# Mutating a nanobody against a Candidatus Accumulibacter regulatory protein

The target is a regulatory protein from Candidatus Accumulibacter, possibly a single domain of it: MTASERKRAQRTRDRRAAIEAIGDEQNAPLHALLALLRRAETSEPAKRSAERAWAEIGRRYGFVTITK

The starting nanobody, numbered sequentially rather than by an antibody scheme: QVQLVESGGGSVQAGGSLRLSCAASGSTSRIALMGWFRQAPGKEREGVAALVPDPGPTYYANSVKGRFTVSLDNAKNTVYLQMNSLKPEDTALYYCAAIATPGGGSPGSEAKTYWGQGTQVTVSA

Folding the sequences together gives this model.
Amino acid sequence: MTASERKRAQRTRDRRAAIEAIGDEQNAPLHALLALLRRAETSEPAKRSAERAWAEIGRRYGFVTITK
Amino acid sequence: QVQLVESGGGSVQAGGSLRLSCAASGSTSRIALMGWFRQAPGKEREGVAALVPDPGPTYYANSVKGRFTVSLDNAKNTVYLQMNSLKPEDTALYYCAAIATPGGGSPGSEAKTYWGQGTQVTVSA
């Protein structure tokens, strides 16, 4: 498998994972959350999903103030 | 295996500006997100700003929005934090952090966070 084929396969997996994460961001793997962030400017629904993905990344990795 | 080295910290008067740099080396192609944290004495570490490398949405803590700008120079694998209109409450040790996925690991399970040594920012009234 060439480098180009590996990269294309990764993009396909990321897109599928992003679609599955819409509305379920708190259970989504990191690569899916990142894929949602990359799509934020494509539409208002995509922007909303990206906002939820940012919130989950912040909670999961400590980018927001930790309350508990 | 990502190494992060911060620089650019120092002392300034309130209203001043500083630019922090964080140079990344090692397995930088696996970096999924880079960001800045800070910790003042006696306080918990807090996130300040973050960036997804390509094409990177950014995140800012409410306390720094409009004053701080995070950016990336991909050619140098270096993330920057431009800090303007600095206030005494911005005084802290600033850490660069990178979130990287393990090579060959399961998608989304165990990203690793890498930290720099920190660079001190002191803002005098």

All structures and effects on binding described here were predicted by a model, and none was measured in a laboratory.

1. The first mutant, Y59L/G108I, ranked about level with the starting nanobody. It traded an aromatic ring in CDR2 for leucine and put a branched hydrophobic side chain on a CDR3 glycine. The model could not place either design reliably on the target, so there were no dependable contacts to compare. The starting sequence remained the template, the best design so far and the basis for the next mutant.

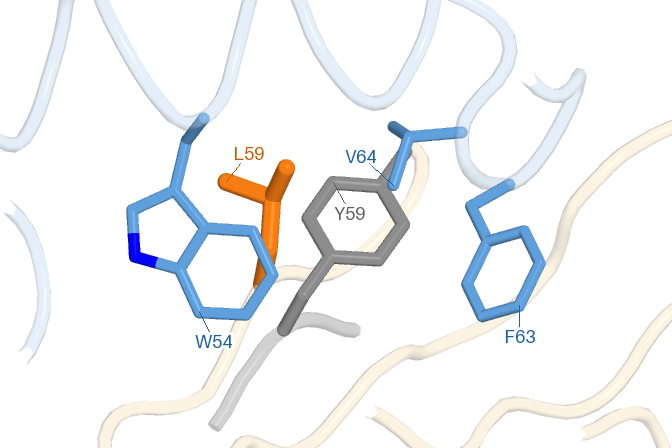
Y59L is shown with target Trp54, Phe63 and Val64, with the old side chain in gray, the new one in orange and target residues in blue. Dashes in these pictures mark polar contacts in a single prediction; the text counts only contacts that most of the models share.

2. With V52F/P55M/P57S, all in CDR2, computed binding was essentially unchanged. The new Phe52 lay against target Leu37 and Arg38, Met55 grazed Arg38, and Ser57 found no lasting partner. A phenyl ring can pack well on leucine and on the carbon chain of arginine, but these contacts brought no overall advantage, and the mutations were dropped.

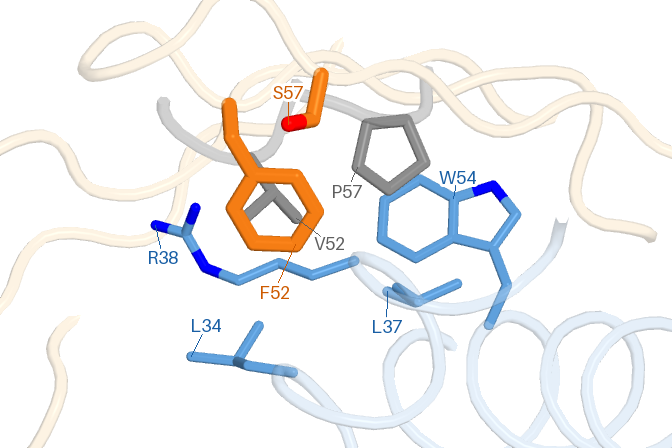
V52F and P57S are shown with target Leu34, Leu37, Arg38 and Trp54.

3. G35K/A50F/P107L came out even with the template in the prediction. The mutant added a positive charge in CDR1, a bulky ring in CDR2 and a leucine in place of a rigid CDR3 proline. Its position on the target remained uncertain, and it was set aside.

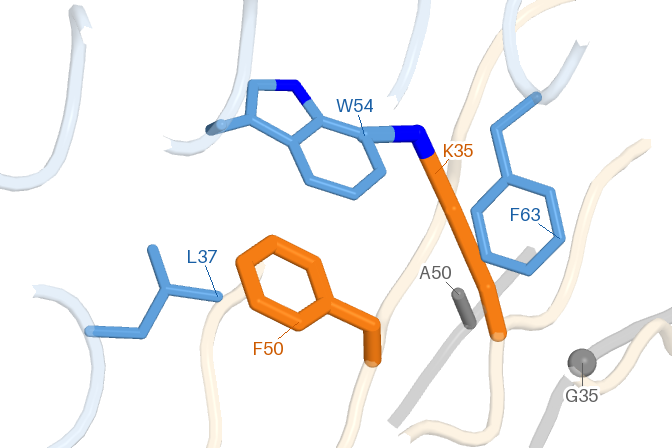
G35K and A50F are shown with target Leu37, Trp54 and Phe63.

4. T58A/G108Q made no real difference in silico. Removing a hydroxyl-bearing side chain from CDR2 and adding a polar amide to CDR3 still left the nanobody without a well-defined binding mode. Neither mutation was kept.

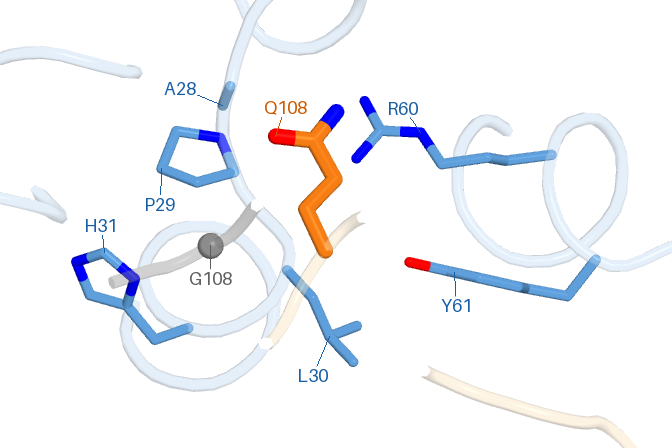
G108Q is shown with target Leu30, His31, Arg60 and Tyr61.

5. L33K/G108F ranked lower than the template. A hydrophobic CDR1 side chain became charged, while the CDR3 glycine became aromatic. Lysine is costly to bury, which might matter at position 33, but neither design docked convincingly and contacts could not explain the decline. The template stayed.

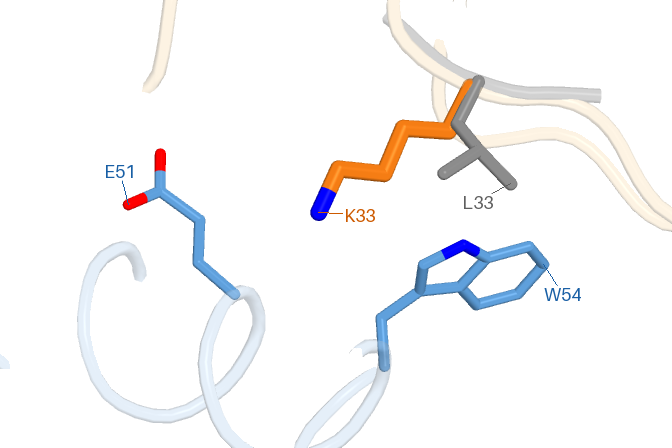
L33K is shown with target Glu51 and Trp54.

6. P57V/Y59F/I99H underperformed in silico. In CDR2 it replaced a proline with valine and removed the tyrosine hydroxyl, and in CDR3 it exchanged isoleucine for the more polar histidine. With no trustworthy pose, the loss could not be traced to any one mutation, and all were discarded.

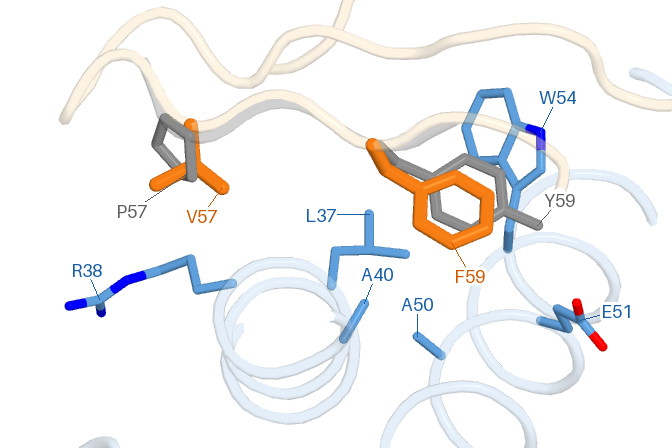
Y59F and P57V are shown with target Leu37, Arg38, Ala50, Glu51 and Trp54.

7. For P57G/G108Y, the prediction was much the same as for the template. Tyr108 in CDR3 rested on target Leu30, His31 and Leu34, a largely hydrophobic helical surface that can accommodate a ring, while Gly57 in CDR2 made no consistent contact. Reaching that surface was not enough in this mutant, so it was not carried forward.

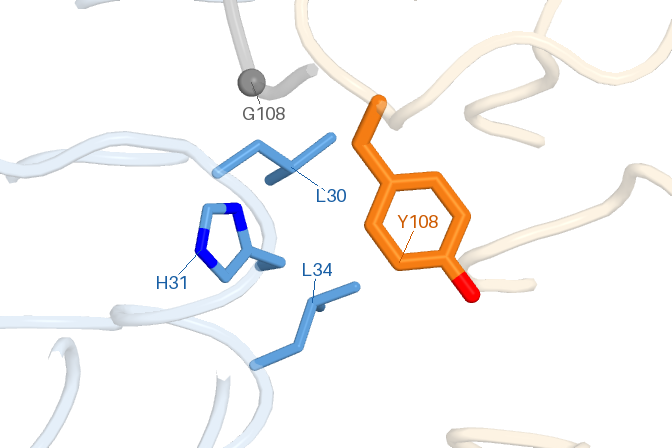
G108Y is shown with target Leu30, His31 and Leu34.

8. P107T/G108R left computed binding roughly where it was. These neighboring mutations made CDR3 more polar and more positive, yet the model still could not settle on a placement. The starting sequence continued as the template.

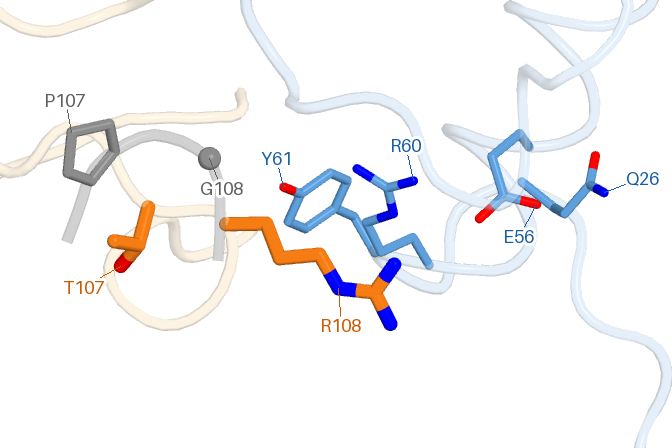
G108R and P107T are shown with target Gln26, Glu56, Arg60 and Tyr61.

9. P55I/G108N outperformed the template in silico. The nanobody now had a defined pose, in which Ile55 of CDR2 packed against target Arg38, while Asn108 in CDR3 had no stable contact. Isoleucine can cover the nonpolar part of an arginine side chain, and replacing a proline and a glycine also changes the shapes the loops can adopt. Either mutation may have helped, and the pair became the new template.

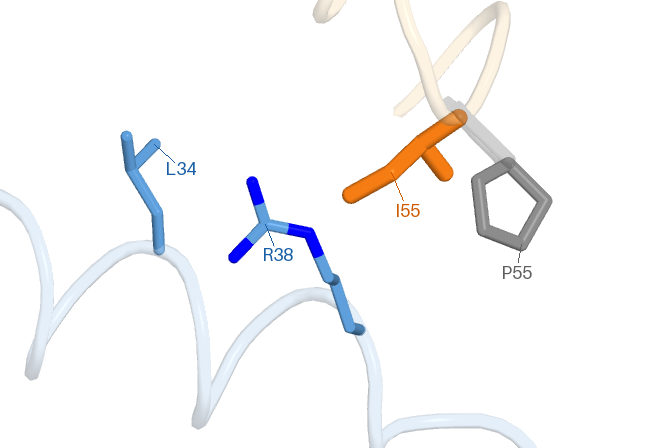
P55I is shown with target Leu34 and Arg38.

10. Computed binding went down with L33E/G35L/Y59T. In the template, CDR1 Leu33 packed on target Trp54 and Phe63, Gly35 lightly touched Phe63, and CDR2 Tyr59 lay against Trp54. The mutant no longer had a reliable pose. A charge facing those aromatic rings, extra bulk at position 35 and the loss of the tyrosine ring could each have disturbed the fit. The mutations were rejected.

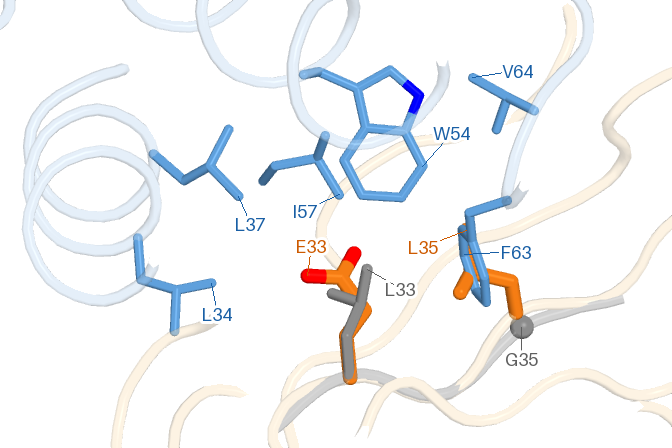
L33E and G35L are shown with target Leu34, Leu37, Trp54, Ile57 and Phe63.

11. V52S/G105R ranked alongside the template. Val52 in CDR2 had only brushed target Leu34, Leu37 and Arg38, and serine gave up even that. Position 105 in CDR3 made no steady contact as either glycine or arginine. The neutral result suggested that little depended on the valine's light contacts, and the template was retained.

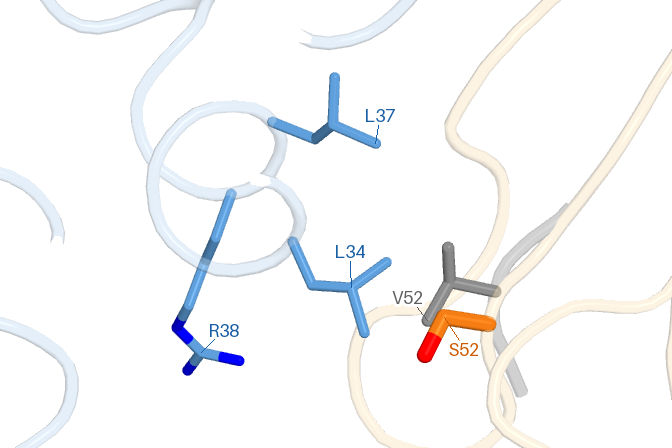
V52S is shown with target Leu34, Leu37 and Arg38.

12. L33I/P57F/G105R came out ahead in the prediction. Ile33 in CDR1 kept the leucine's contacts with target Trp54 and Phe63 and also reached Leu34 and Ile57. In CDR2, where Pro57 had lacked a regular partner, Phe57 packed on target Leu37 and Trp54. Arg105 merely skimmed target Gln10. Since G105R had also appeared in the preceding neutral mutant, fuller hydrophobic packing around Trp54 was the likelier explanation, although no mutation was tested alone. All three entered the template.

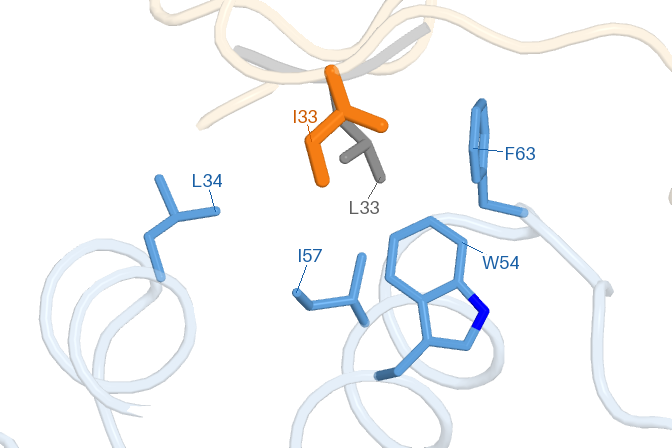
L33I is shown with target Leu34, Trp54, Ile57 and Phe63.

13. Computed binding went up with V52S/D54G/T101L. In CDR3, Thr101 had made no lasting contact, whereas leucine packed on target Leu30, His31 and Leu34. In CDR2, Ser52 sat against Trp54 in place of the valine's glancing contacts, and removing the binder's Asp54 cost a salt bridge to target Arg38. Elsewhere, binder Ala32 gained target Leu34 and Phe57 gained target Ala40 and Ala50, while a few contacts lapsed, including that of Ile33 with Leu34. The new hydrophobic packing may have outweighed the salt bridge, as such ion pairs often contribute little when exposed to water. This mutant became the template.

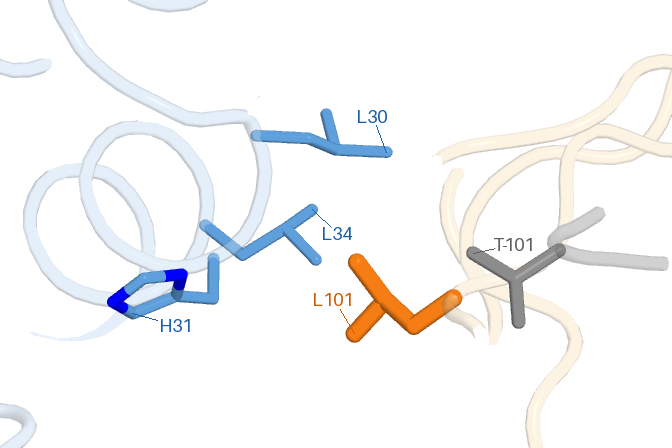
T101L is shown with target Leu30, His31 and Leu34.

14. P107S/T113E, both in CDR3, ranked higher than the template. Thr113 had barely reached target Tyr61, but the longer glutamate packed against it and formed a hydrogen bond, a natural pairing of carboxylate and tyrosine hydroxyl. Position 107 had no steady contact before or after. The pose also shifted: in CDR1, Ser29 gained a backbone hydrogen bond with target Arg38, and Arg30 packed on Gln10 and formed a salt bridge with Asp14. Binder Phe37, Ile55 and Phe57 lost contact with target Gly62, Arg38 and Ala40, respectively. The gain may therefore have reflected the whole rearrangement, and both mutations were kept.

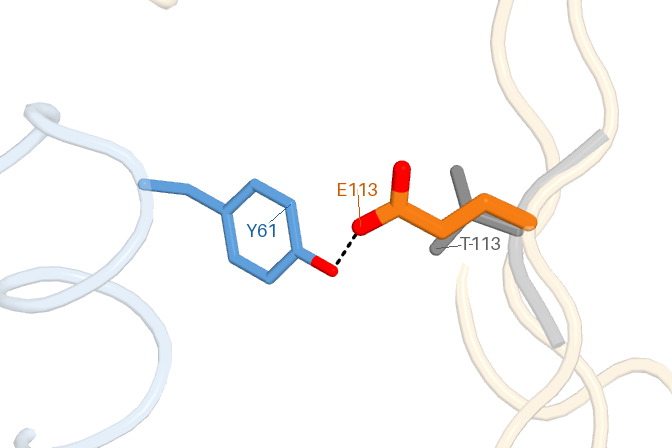
T113E is shown with target Tyr61.

15. F57R/R105G/A111P came out far behind in the prediction. Phe57 in CDR2 had packed on target Leu37, Ala50, Glu51 and Trp54. Arginine kept Trp54 and formed a salt bridge with Glu51, but lost Leu37 and Ala50. In CDR3, position 105 remained marginal, and Pro111 added Leu34 to the alanine's contacts with Leu30 and His31. Although binder Ile55 picked up target Ala50 and Glu51, Thr58 lost its backbone hydrogen bond with Trp54, Tyr59 left Gly58, and framework Phe37 left Tyr61. The salt bridge was probably a poor exchange for the ring's packing, though the CDR3 mutations may have shared the blame. The template was unchanged.

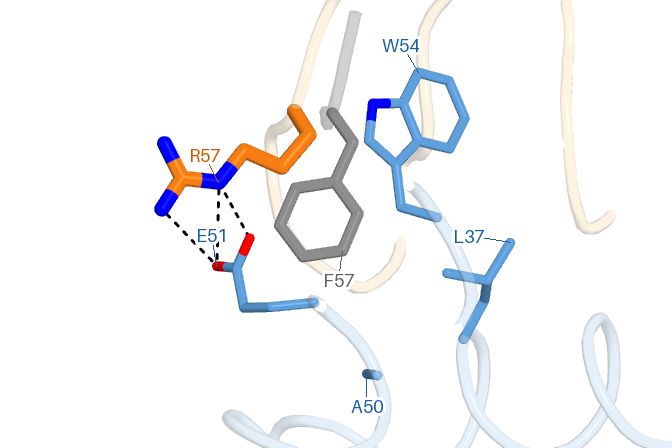
F57R is shown with target Leu37, Ala50, Glu51 and Trp54.

16. R30S/F57P underperformed by a wide margin in silico. Serine removed the CDR1 arginine that had packed on target Gln10 and paired with Asp14, while the return to proline removed the CDR2 ring from Leu37, Ala50, Glu51 and Trp54. The model could no longer place the nanobody with confidence. Losing anchors on separate parts of the target was a plausible cause, but their shares could not be separated. The mutant was discarded.

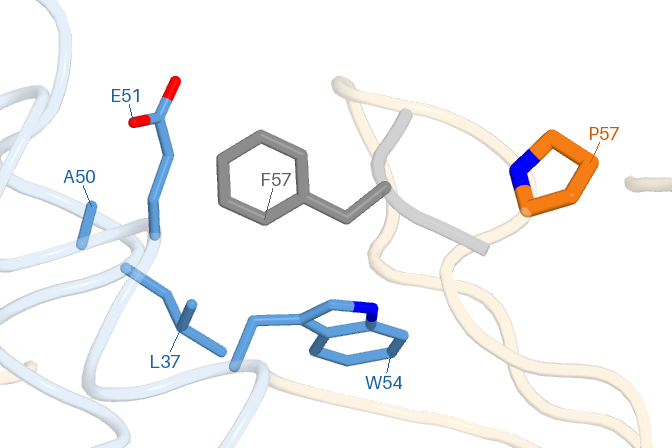
F57P is shown with target Leu37, Ala50, Glu51 and Trp54.

17. With Y59F/L101V/R105K, computed binding fell sharply. Phe59 in CDR2 retained target Trp54, Phe63 and Val64 but lost the tyrosine's contact with Gly58. In CDR3, Leu101 had by now been packing on Leu34, Ala35 and Arg38, whereas the shorter valine reached only Leu30, and Lys105 lost the arginine's faint contacts. The pose moved, restoring the contacts of Phe37 with target Gly62 and of Phe57 with target Ala40, but breaking those of CDR1 Ser29 and Arg30 with Arg38, Gln10 and Asp14. Even conservative substitutions, taken together, apparently sufficed to unseat the interface. None was adopted.

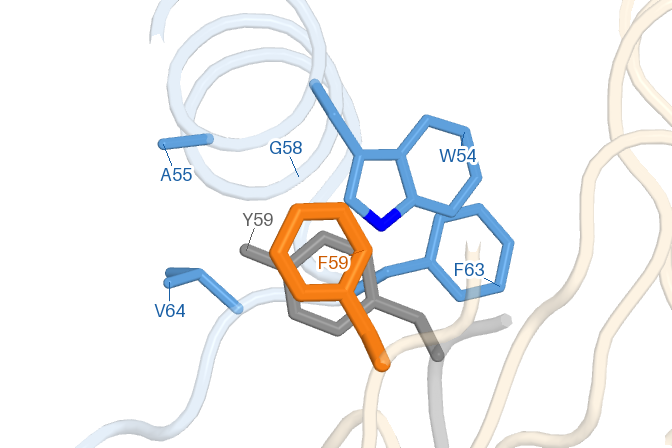
Y59F is shown with target Trp54, Ala55, Gly58, Phe63 and Val64.

18. A32V/S109G outperformed the template in silico. Ala32 in CDR1 had packed only on target Leu34, and valine extended that contact to Leu37 and Arg38, probably filling spare room along the helix. In CDR3, Gly109 preserved the serine's backbone hydrogen bond with target His31, and Gly104 gained one with Gln10. Tighter packing, a more flexible loop or both could have produced the gain. Both mutations were kept.

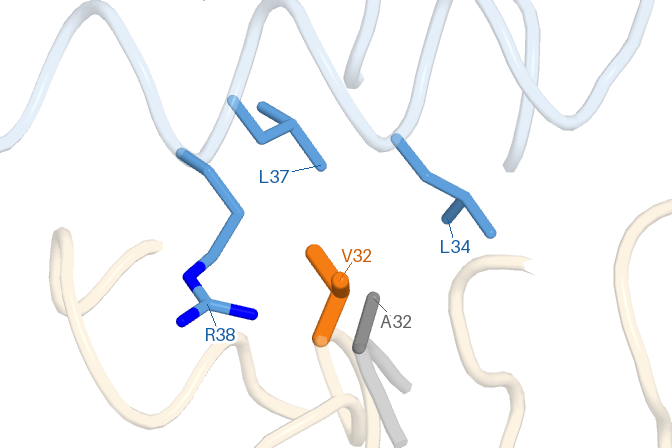
A32V is shown with target Leu34, Leu37 and Arg38.

This last mutant was the best design overall, ranking far above the starting nanobody and having a confidently predicted interface. It carried A32V/L33I/V52S/D54G/P55I/P57F/T101L/G105R/P107S/G108N/S109G/T113E.

Final sequence: QVQLVESGGGSVQAGGSLRLSCAASGSTSRIVIMGWFRQAPGKEREGVAALSPGIGFTYYANSVKGRFTVSLDNAKNTVYLQMNSLKPEDTALYYCAAIALPGGRSSNGEAKEYWGQGTQVTVSA

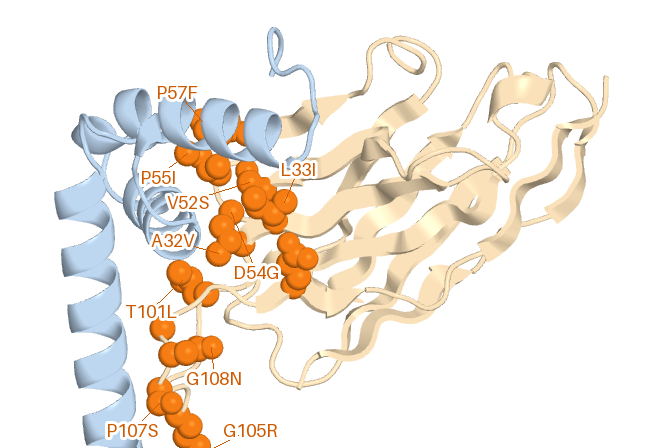
The final complex is shown with the target in pale blue, the binder in pale orange and the side chains that differ from the start as orange spheres.

For this target, the predictions favor broad hydrophobic coverage of Leu34, Leu37, Trp54 and Phe63. On the binder, that means branched nonpolar side chains at positions 32 and 33, phenylalanine at 57 and tyrosine at 59 against target Trp54, and leucine at 101 on target Leu34 and Ala35. Framework Phe37 and CDR3 Ile99 extend the coverage to target Tyr61, while Ala111 rests on Leu30 and His31.

Around that core, the predictions favor specific polar pairings: binder Arg30 with target Asp14, binder Glu113 with target Tyr61, and backbone hydrogen bonds from positions 29, 58, 104 and 109 to target Arg38, Trp54, Gln10 and His31, respectively. Small residues suffice at binder positions 52, 54 and 109. Arg105 is less clearly useful, since it ends up near the like charge of target Arg6.

The predictions disfavor mutants that put a charge at binder position 33, give up the ring at 57, remove the arginine at 30, replace the tyrosine at 59 or shorten the leucine at 101. Because the mutations came in groups, these are inferences about each position, but together they favor preserving nonpolar packing over trading it for a salt bridge.